# Mutating a nanobody against a PqqD family protein

The target was a PqqD family protein from Sphingomonadales: MHATFVRAPDVPTAEFGDELAVMDLKSGAYIAFNRTAADIWKLLESPRSLEQLCETLERQYRIDPERCREDVEGLLRELEQMGVIHRRDG

The starting binder was a nanobody (VHH): EVQLQASGGGLVQPGGSLRLSCAASGITFIPNAMSWYRQAPGKQREVVATINSDGSTNYQDSVEGRFTISRDMAKNTVYLQMNSLKPEDTAVYFCNARVGKYVSIYYWGQGTQVTVSS

A model of the two together, with the target as the first chain:
Amino acid sequence: MHATFVRAPDVPTAEFGDELAVMDLKSGAYIAFNRTAADIWKLLESPRSLEQLCETLERQYRIDPERCREDVEGLLRELEQMGVIHRRDG
Amino acid sequence: EVQLQASGGGLVQPGGSLRLSCAASGITFIPNAMSWYRQAPGKQREVVATINSDGSTNYQDSVEGRFTISRDMAKNTVYLQMNSLKPEDTAVYFCNARVGKYVSIYYWGQGTQVTVSS
Repeated sequence: MHATFVRAPDVPTAEFGDELAVMDLKSGAYIAFNRTAADIWKLLESPRSLEQLCETLERQYRIDPERCREDVEGLLRELEQMGVIHRRDG
Repeated sequence: EVQLQASGGGLVQPGGSLRLSCAASGITFIPNAMSWYRQAPGKQREVVATINSDGSTNYQDSVEGRFTISRDMAKNTVYLQMNSLKPEDTAVYFCNARVGKYVSIYYWGQGTQVTVSS
């Protein structure tokens, strides 16, 4: 069984220059993505497992697999805590 | 929820000092870096100072020697000590936290106004 992740509906987003940001309406804080994180955000338009996300990034970028997994796990945890993605446990 | 709120701004005369603080809450990882940015009216936001997780710091040339960034790891709070303030330092100051190294996000919060005027 593999957990998958998908973007929550109706997440407010904005562009600030070349930056993609996700707005937290309660606090007025927002998060901005670097290029690799923005790619993950786009992929999460559909449910994806951690493994699927890492495989896609490793194919597109020259990143050490262990560091890729650590960073992606961290990103998913932060986004889930903010409520902008949902975990689907299998 | 994630919150980064800069505080400690105000009106000060040239040559004066201010100490800004920014408490980060709701972030599950220790940030790789925390930075202060500023934005004056009609200008692009610019980085002022950064403190990295290893404690190393970087400063914009125009503030080096006058400003000092520091942090309190226990409180997850970053500070900016601003000395010898000049009118050109007038801006809204923001703090920012970066989480992750290769796949990273930047948390941005609300800013605090600093006005340096005689």

Numbering is sequential along each chain and follows no antibody scheme. All structures and outcomes were computed, and none was checked by experiment.

The site combined strands and helices. The binder's CDR3 paired with the target backbone from Tyr30 to Asn34, setting its own Val103 and Ile105 against a largely nonpolar surface around target Leu75. CDR1 lay beside target Glu78.

Each design was made from the template, the best binder so far. Residues below are the binder's unless marked as the target's.

## 1. Positions 103, 104 and 107

Mutating valine 103 to leucine, serine 104 to asparagine and tyrosine 107 to leucine made the binder stick less tightly in the prediction. The pose shifted: position 103 moved from target Thr36 and Ala37 toward target Ile31 and Phe33, while 104 paired with target Ala32 instead of Asn34, suggesting a slipped strand. Leu107 barely reached the target.

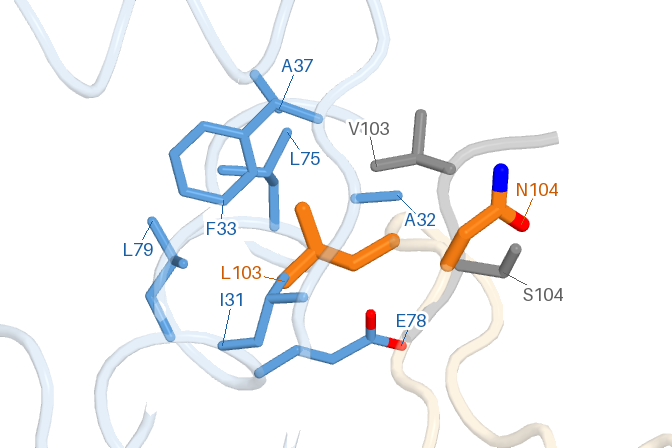
Valine 103 to leucine and serine 104 to asparagine, with the old binder overlaid on the new pose, old side chains gray, new ones orange, and target residues including Ala32 and Phe33 blue. The close-ups each come from a single predicted structure, whose polar contacts are dashed; a bond that most other predictions lack is treated as absent in the text.

## 2. Positions 105 and 106

For predicted binding, isoleucine 105 to threonine with tyrosine 106 to leucine was very harmful. No reliable pose emerged. Ile105 had packed against target Ile31, Phe33 and Leu75, a greasy patch probably ill suited to threonine's hydroxyl.

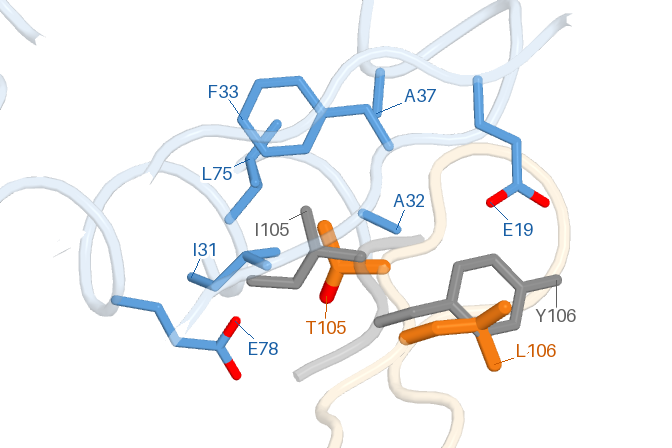
Isoleucine 105 to threonine and tyrosine 106 to leucine, near target Ile31, Ala32 and Phe33.

## 3. Positions 102 and 104

When tyrosine 102 to leucine and serine 104 to aspartate were applied, predicted binding dropped sharply. The binder could not be placed with confidence. Tyr102 had rested on target Ile63 and Arg67, and Ser104 had hydrogen-bonded to target Asn34; shorter reach or added charge may have disrupted this.

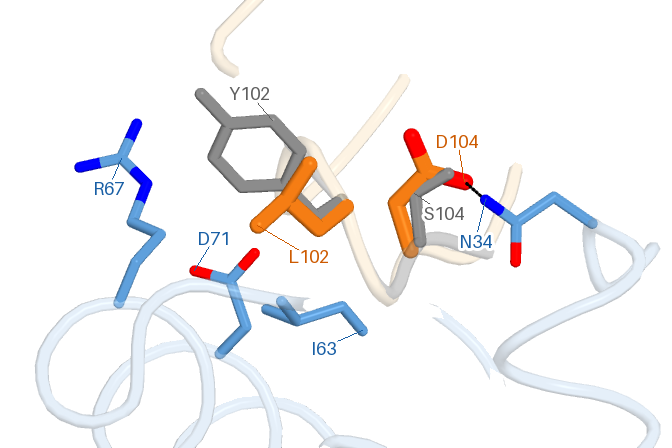
Tyrosine 102 to leucine and serine 104 to aspartate, near target Asn34 and Arg67.

## 4. Positions 103 and 106

With valine 103 to leucine and tyrosine 106 to tryptophan in place, predicted binding fell steeply, leaving the pose uncertain. Val103 had nestled between target helices and Tyr106 against target Ala32 and Asn34, so either larger replacement might have fitted poorly.

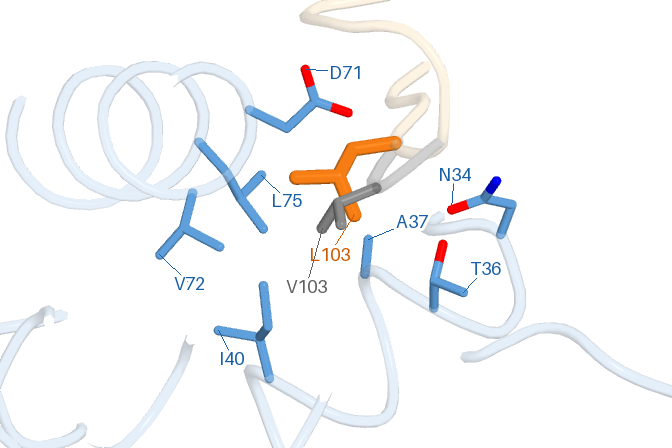
Valine 103 to leucine, among target Ala37, Ile40 and Leu75.

## 5. Positions 27 and 100

Put simply, isoleucine 27 to glutamate plus glycine 100 to isoleucine made the modelled grip far weaker. No dependable pose remained. Glutamate may have repelled target Glu78, which Ile27 had grazed, or the loop beside target Asp71 may have needed glycine's flexibility.

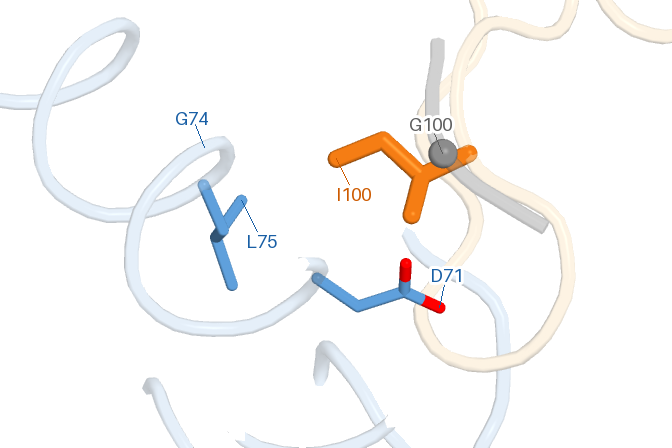
Glycine 100 to isoleucine, near target Asp71, Gly74 and Leu75.

## 6. Positions 106 and 107

Mutating tyrosine 106 to phenylalanine and tyrosine 107 to phenylalanine benefited predicted binding, and this design became the template. Phe106 preserved the contacts with target Ala32 and Asn34. Phe107 stayed on target Ile31 and traded a hydrogen bond to target Glu78 for packing, suggesting that the rings mattered more than their hydroxyls.

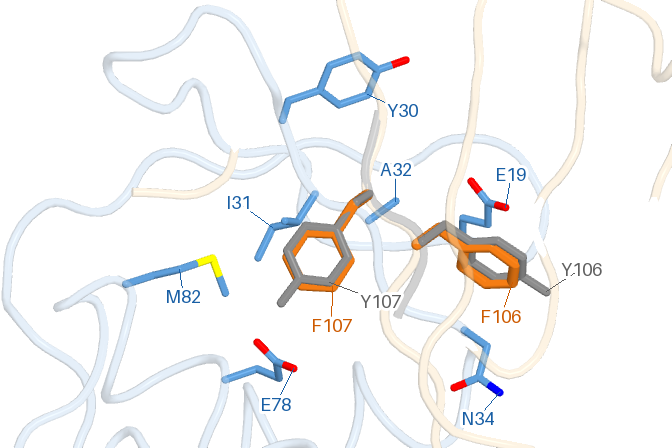
Tyrosines 106 and 107 to phenylalanine, near target Ile31, Ala32 and Glu78.

## 7. Positions 102 and 104

Once tyrosine 102 to histidine and serine 104 to tryptophan were introduced, computed binding went far down, with no convincing pose. Histidine may have covered target Ile63 less well than tyrosine, and tryptophan may have crowded target Asn34.

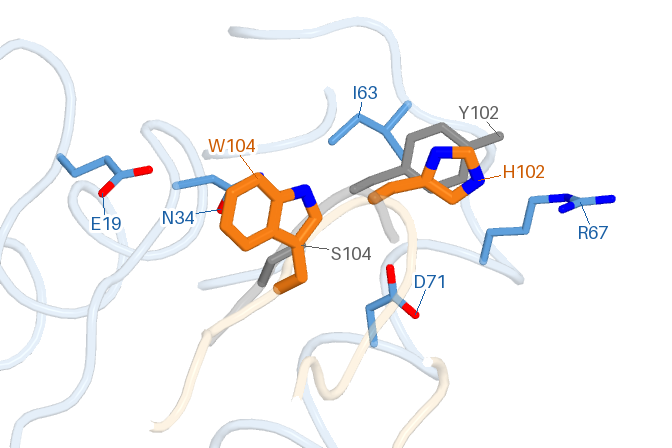
Tyrosine 102 to histidine and serine 104 to tryptophan, near target Asn34 and Ile63.

## 8. Positions 26 and 105

With glycine 26 to phenylalanine and isoleucine 105 to valine, predicted binding fell greatly. Position 26 lost its light contact with target Glu78 and Gln81. Val105 kept the nonpolar patch but no longer reached target Glu78, and Val103 left target Leu75. Looser packing or a strained CDR1 could have been responsible.

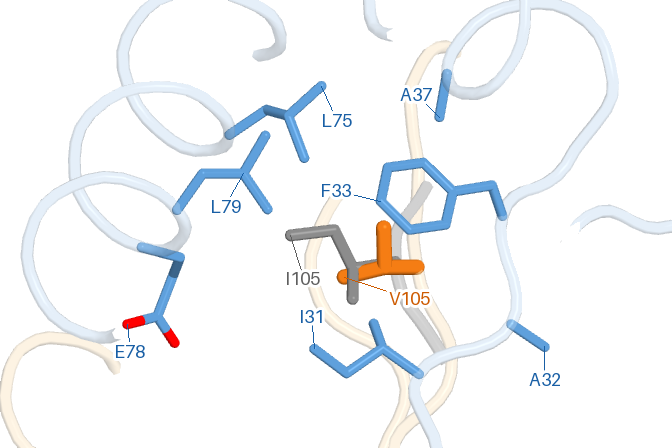
Isoleucine 105 to valine, among target Ile31, Phe33 and Leu75.

## 9. Positions 102, 106 and 107

Tyrosine 102 to phenylalanine, phenylalanine 106 to leucine and phenylalanine 107 to leucine together loosened the predicted hold. Phe102 kept its backbone hydrogen bonds but left target Arg67. Leu106 stopped packing against target Ala32 and Asn34, and Leu107 exchanged target Glu78 for Met82. Flat rings perhaps covered the strand better.

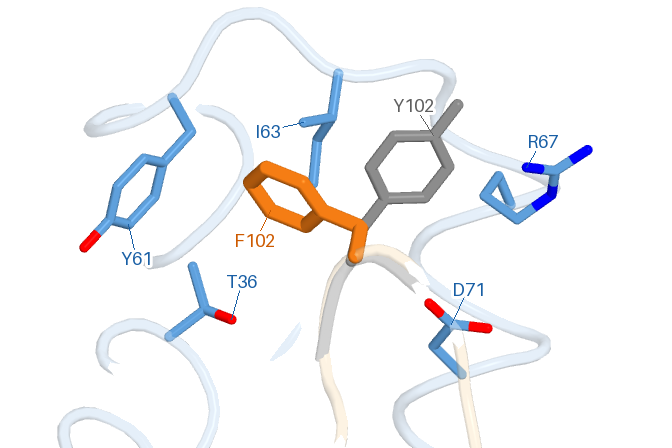
Tyrosine 102 to phenylalanine, near target Tyr61, Ile63 and Arg67.

## 10. Positions 29 and 58

For modelled binding, phenylalanine 29 to glycine with asparagine 58 to aspartate was beneficial, and both entered the template. Gly29 gave up packing against target Gly74 and Arg77 but retained the backbone hydrogen bond to target Glu78. Position 58 had no stable contact before or after. The contacts did not explain the gain.

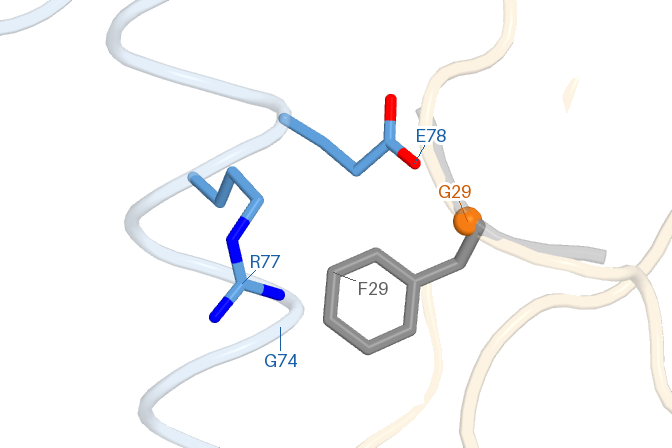
Phenylalanine 29 to glycine, beside target Gly74, Arg77 and Glu78.

## 11. Positions 27 and 104

When isoleucine 27 to arginine and serine 104 to leucine were applied, predicted binding plunged. Leu104 maintained the contacts with target Asn34, and Arg27 only brushed the target. However, Thr28 and Gly29 lost their backbone hydrogen bonds to target Glu78, suggesting an unsettled CDR1.

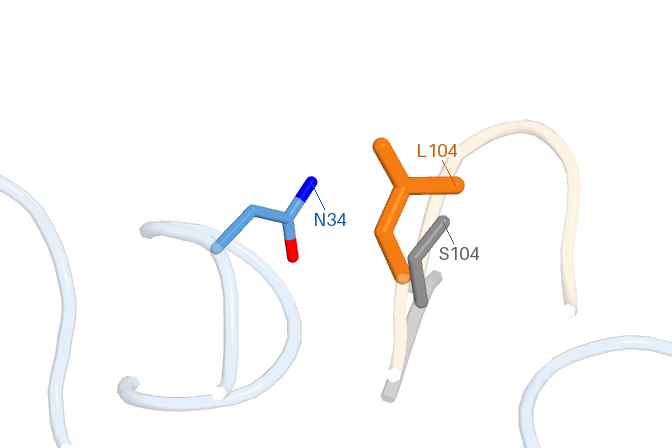
Serine 104 to leucine, beside target Asn34.

## 12. Positions 27, 102 and 104

With isoleucine 27 to tryptophan, tyrosine 102 to alanine and serine 104 to proline in place, expected binding fell sharply. The pose was unresolved. Alanine lacked the ring that had met target Ile63 and Arg67, and proline, having no amide hydrogen, probably disturbed pairing with target Asn34.

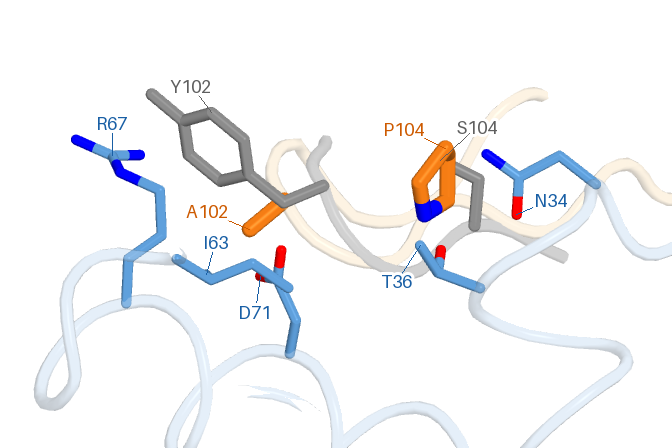
Tyrosine 102 to alanine and serine 104 to proline, near target Asn34 and Arg67.

## 13. Positions 100 and 102

Glycine 100 to arginine plus tyrosine 102 to glutamine was predicted to make the binder stick far less tightly. No trustworthy pose resulted. Any attraction between arginine and target Asp71 was apparently outweighed, perhaps by lost flexibility or aromatic packing.

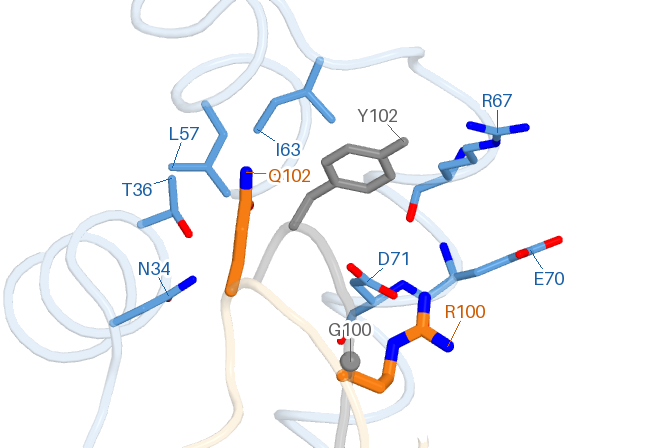
Glycine 100 to arginine and tyrosine 102 to glutamine, overlaid on the template's pose near target Arg67 and Asp71.

## 14. Positions 28, 103 and 107

For computed binding, combining threonine 28 to valine, valine 103 to phenylalanine and phenylalanine 107 to threonine was very damaging. Phe103 reached further, to target Leu57, Tyr61 and Cys68. But Val28 lost the side-chain hydrogen bond to target Glu78, and Thr107 only skimmed target Ile31 and Met82. These losses may have dominated, or the new ring crowded the helices.

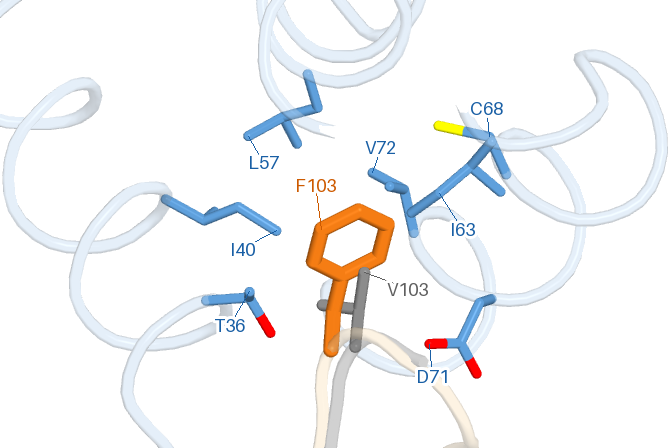
Valine 103 to phenylalanine, among target Ile40, Leu57 and Cys68.

## 15. Positions 104 and 105

After serine 104 to phenylalanine and isoleucine 105 to proline, predicted binding went down steeply, and the binder found no clear placement. Proline probably distorted the paired strand while sacrificing isoleucine's packing against target Ile31, Phe33 and Leu75, though bulk at 104 could have contributed.

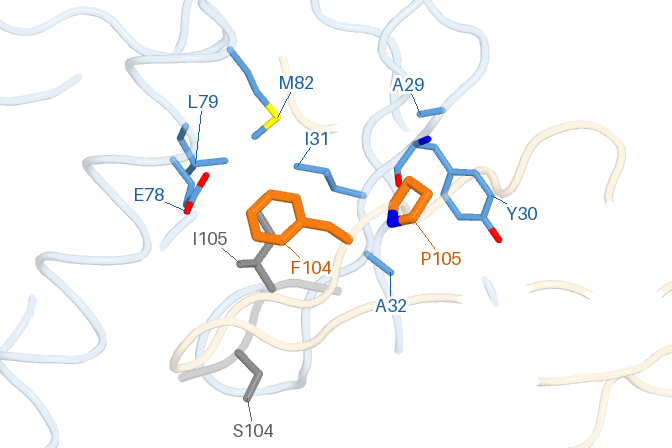
Serine 104 to phenylalanine and isoleucine 105 to proline, overlaid on the template's pose with target Ile31 and Ala32.

## 16. Positions 28, 99 and 104

With threonine 28 to isoleucine, valine 99 to proline and serine 104 to methionine, modelled binding fell heavily, without a reliable pose. Val99 had hardly touched target Glu78, so proline may have acted through loop shape. Methionine also replaced the compact serine beside target Asn34.

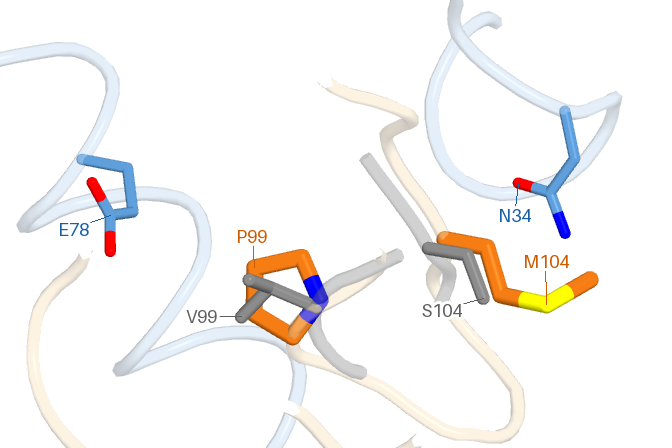
Valine 99 to proline and serine 104 to methionine, near target Asn34 and Glu78.

## 17. Positions 28, 98 and 99

Put simply, threonine 28 to isoleucine, arginine 98 to glutamine and valine 99 to isoleucine tightened predicted binding, giving a new template. Ile28 lost threonine's side-chain hydrogen bond but kept the backbone one to target Glu78, and packed along target Arg77, Glu78 and Gln81. Their carbon stems plausibly suited isoleucine. Gln98 remained off the interface and Ile99 at its fringe, but neither could be excluded as a cause.

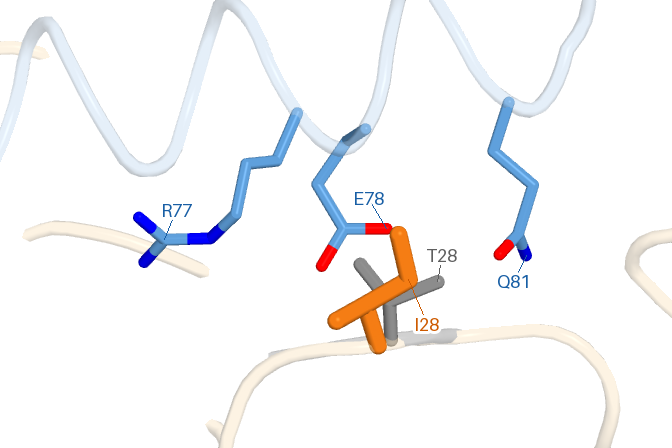
Threonine 28 to isoleucine, beside target Arg77, Glu78 and Gln81.

## 18. Positions 28, 29 and 99

For predicted binding, isoleucine 28 to threonine, glycine 29 to tyrosine and isoleucine 99 to leucine were jointly harmful. Tyr29 met target Gly74 and Leu99 met target Glu78. That apparently did not offset the loss of Ile28's packing, the backbone hydrogen bonds from 28 and 29 to target Glu78, and contacts at the binder's N-terminus.

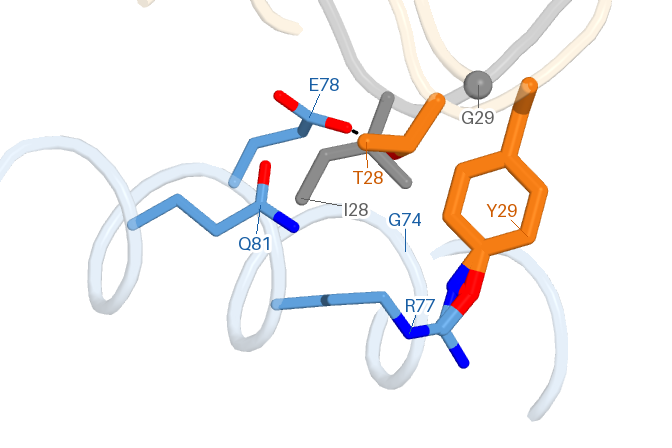
Isoleucine 28 to threonine and glycine 29 to tyrosine, near target Gly74 and Glu78.

## What this target wants from a binder

Design 17 was the best, with far better predicted binding than the start: EVQLQASGGGLVQPGGSLRLSCAASGIIGIPNAMSWYRQAPGKQREVVATINSDGSTDYQDSVEGRFTISRDMAKNTVYLQMNSLKPEDTAVYFCNAQIGKYVSIFFWGQGTQVTVSS

It carried Ile28, Gly29, Asp58, Gln98, Ile99, Phe106 and Phe107.

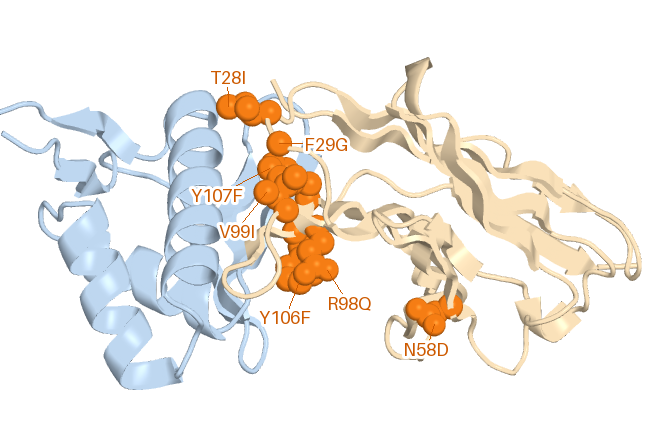
The final complex, with the target pale blue, the binder pale orange and side chains differing from the start as orange spheres.

The predictions favored a CDR3 whose backbone paired with target Asn34, Ala32 and Tyr30 through Ser104, Phe106 and the adjoining framework Trp108. They favored tyrosine at 102 against target Ile63 and Arg67, compact valine at 103 between the helices, small serine at 104, isoleucine at 105 on the nonpolar patch, and phenylalanines at 106 and 107. In CDR1, the preferred combination was nonpolar Ile28 with Gly29, their backbones bonded to target Glu78.

The predictions disfavored designs that replaced Gly100 or any of residues 102 to 105, put proline in CDR3, removed the rings at 106 or 107, or added bulk or charge at 26 or 27. Because mutations always came in groups, these preferences for individual positions remained inferences.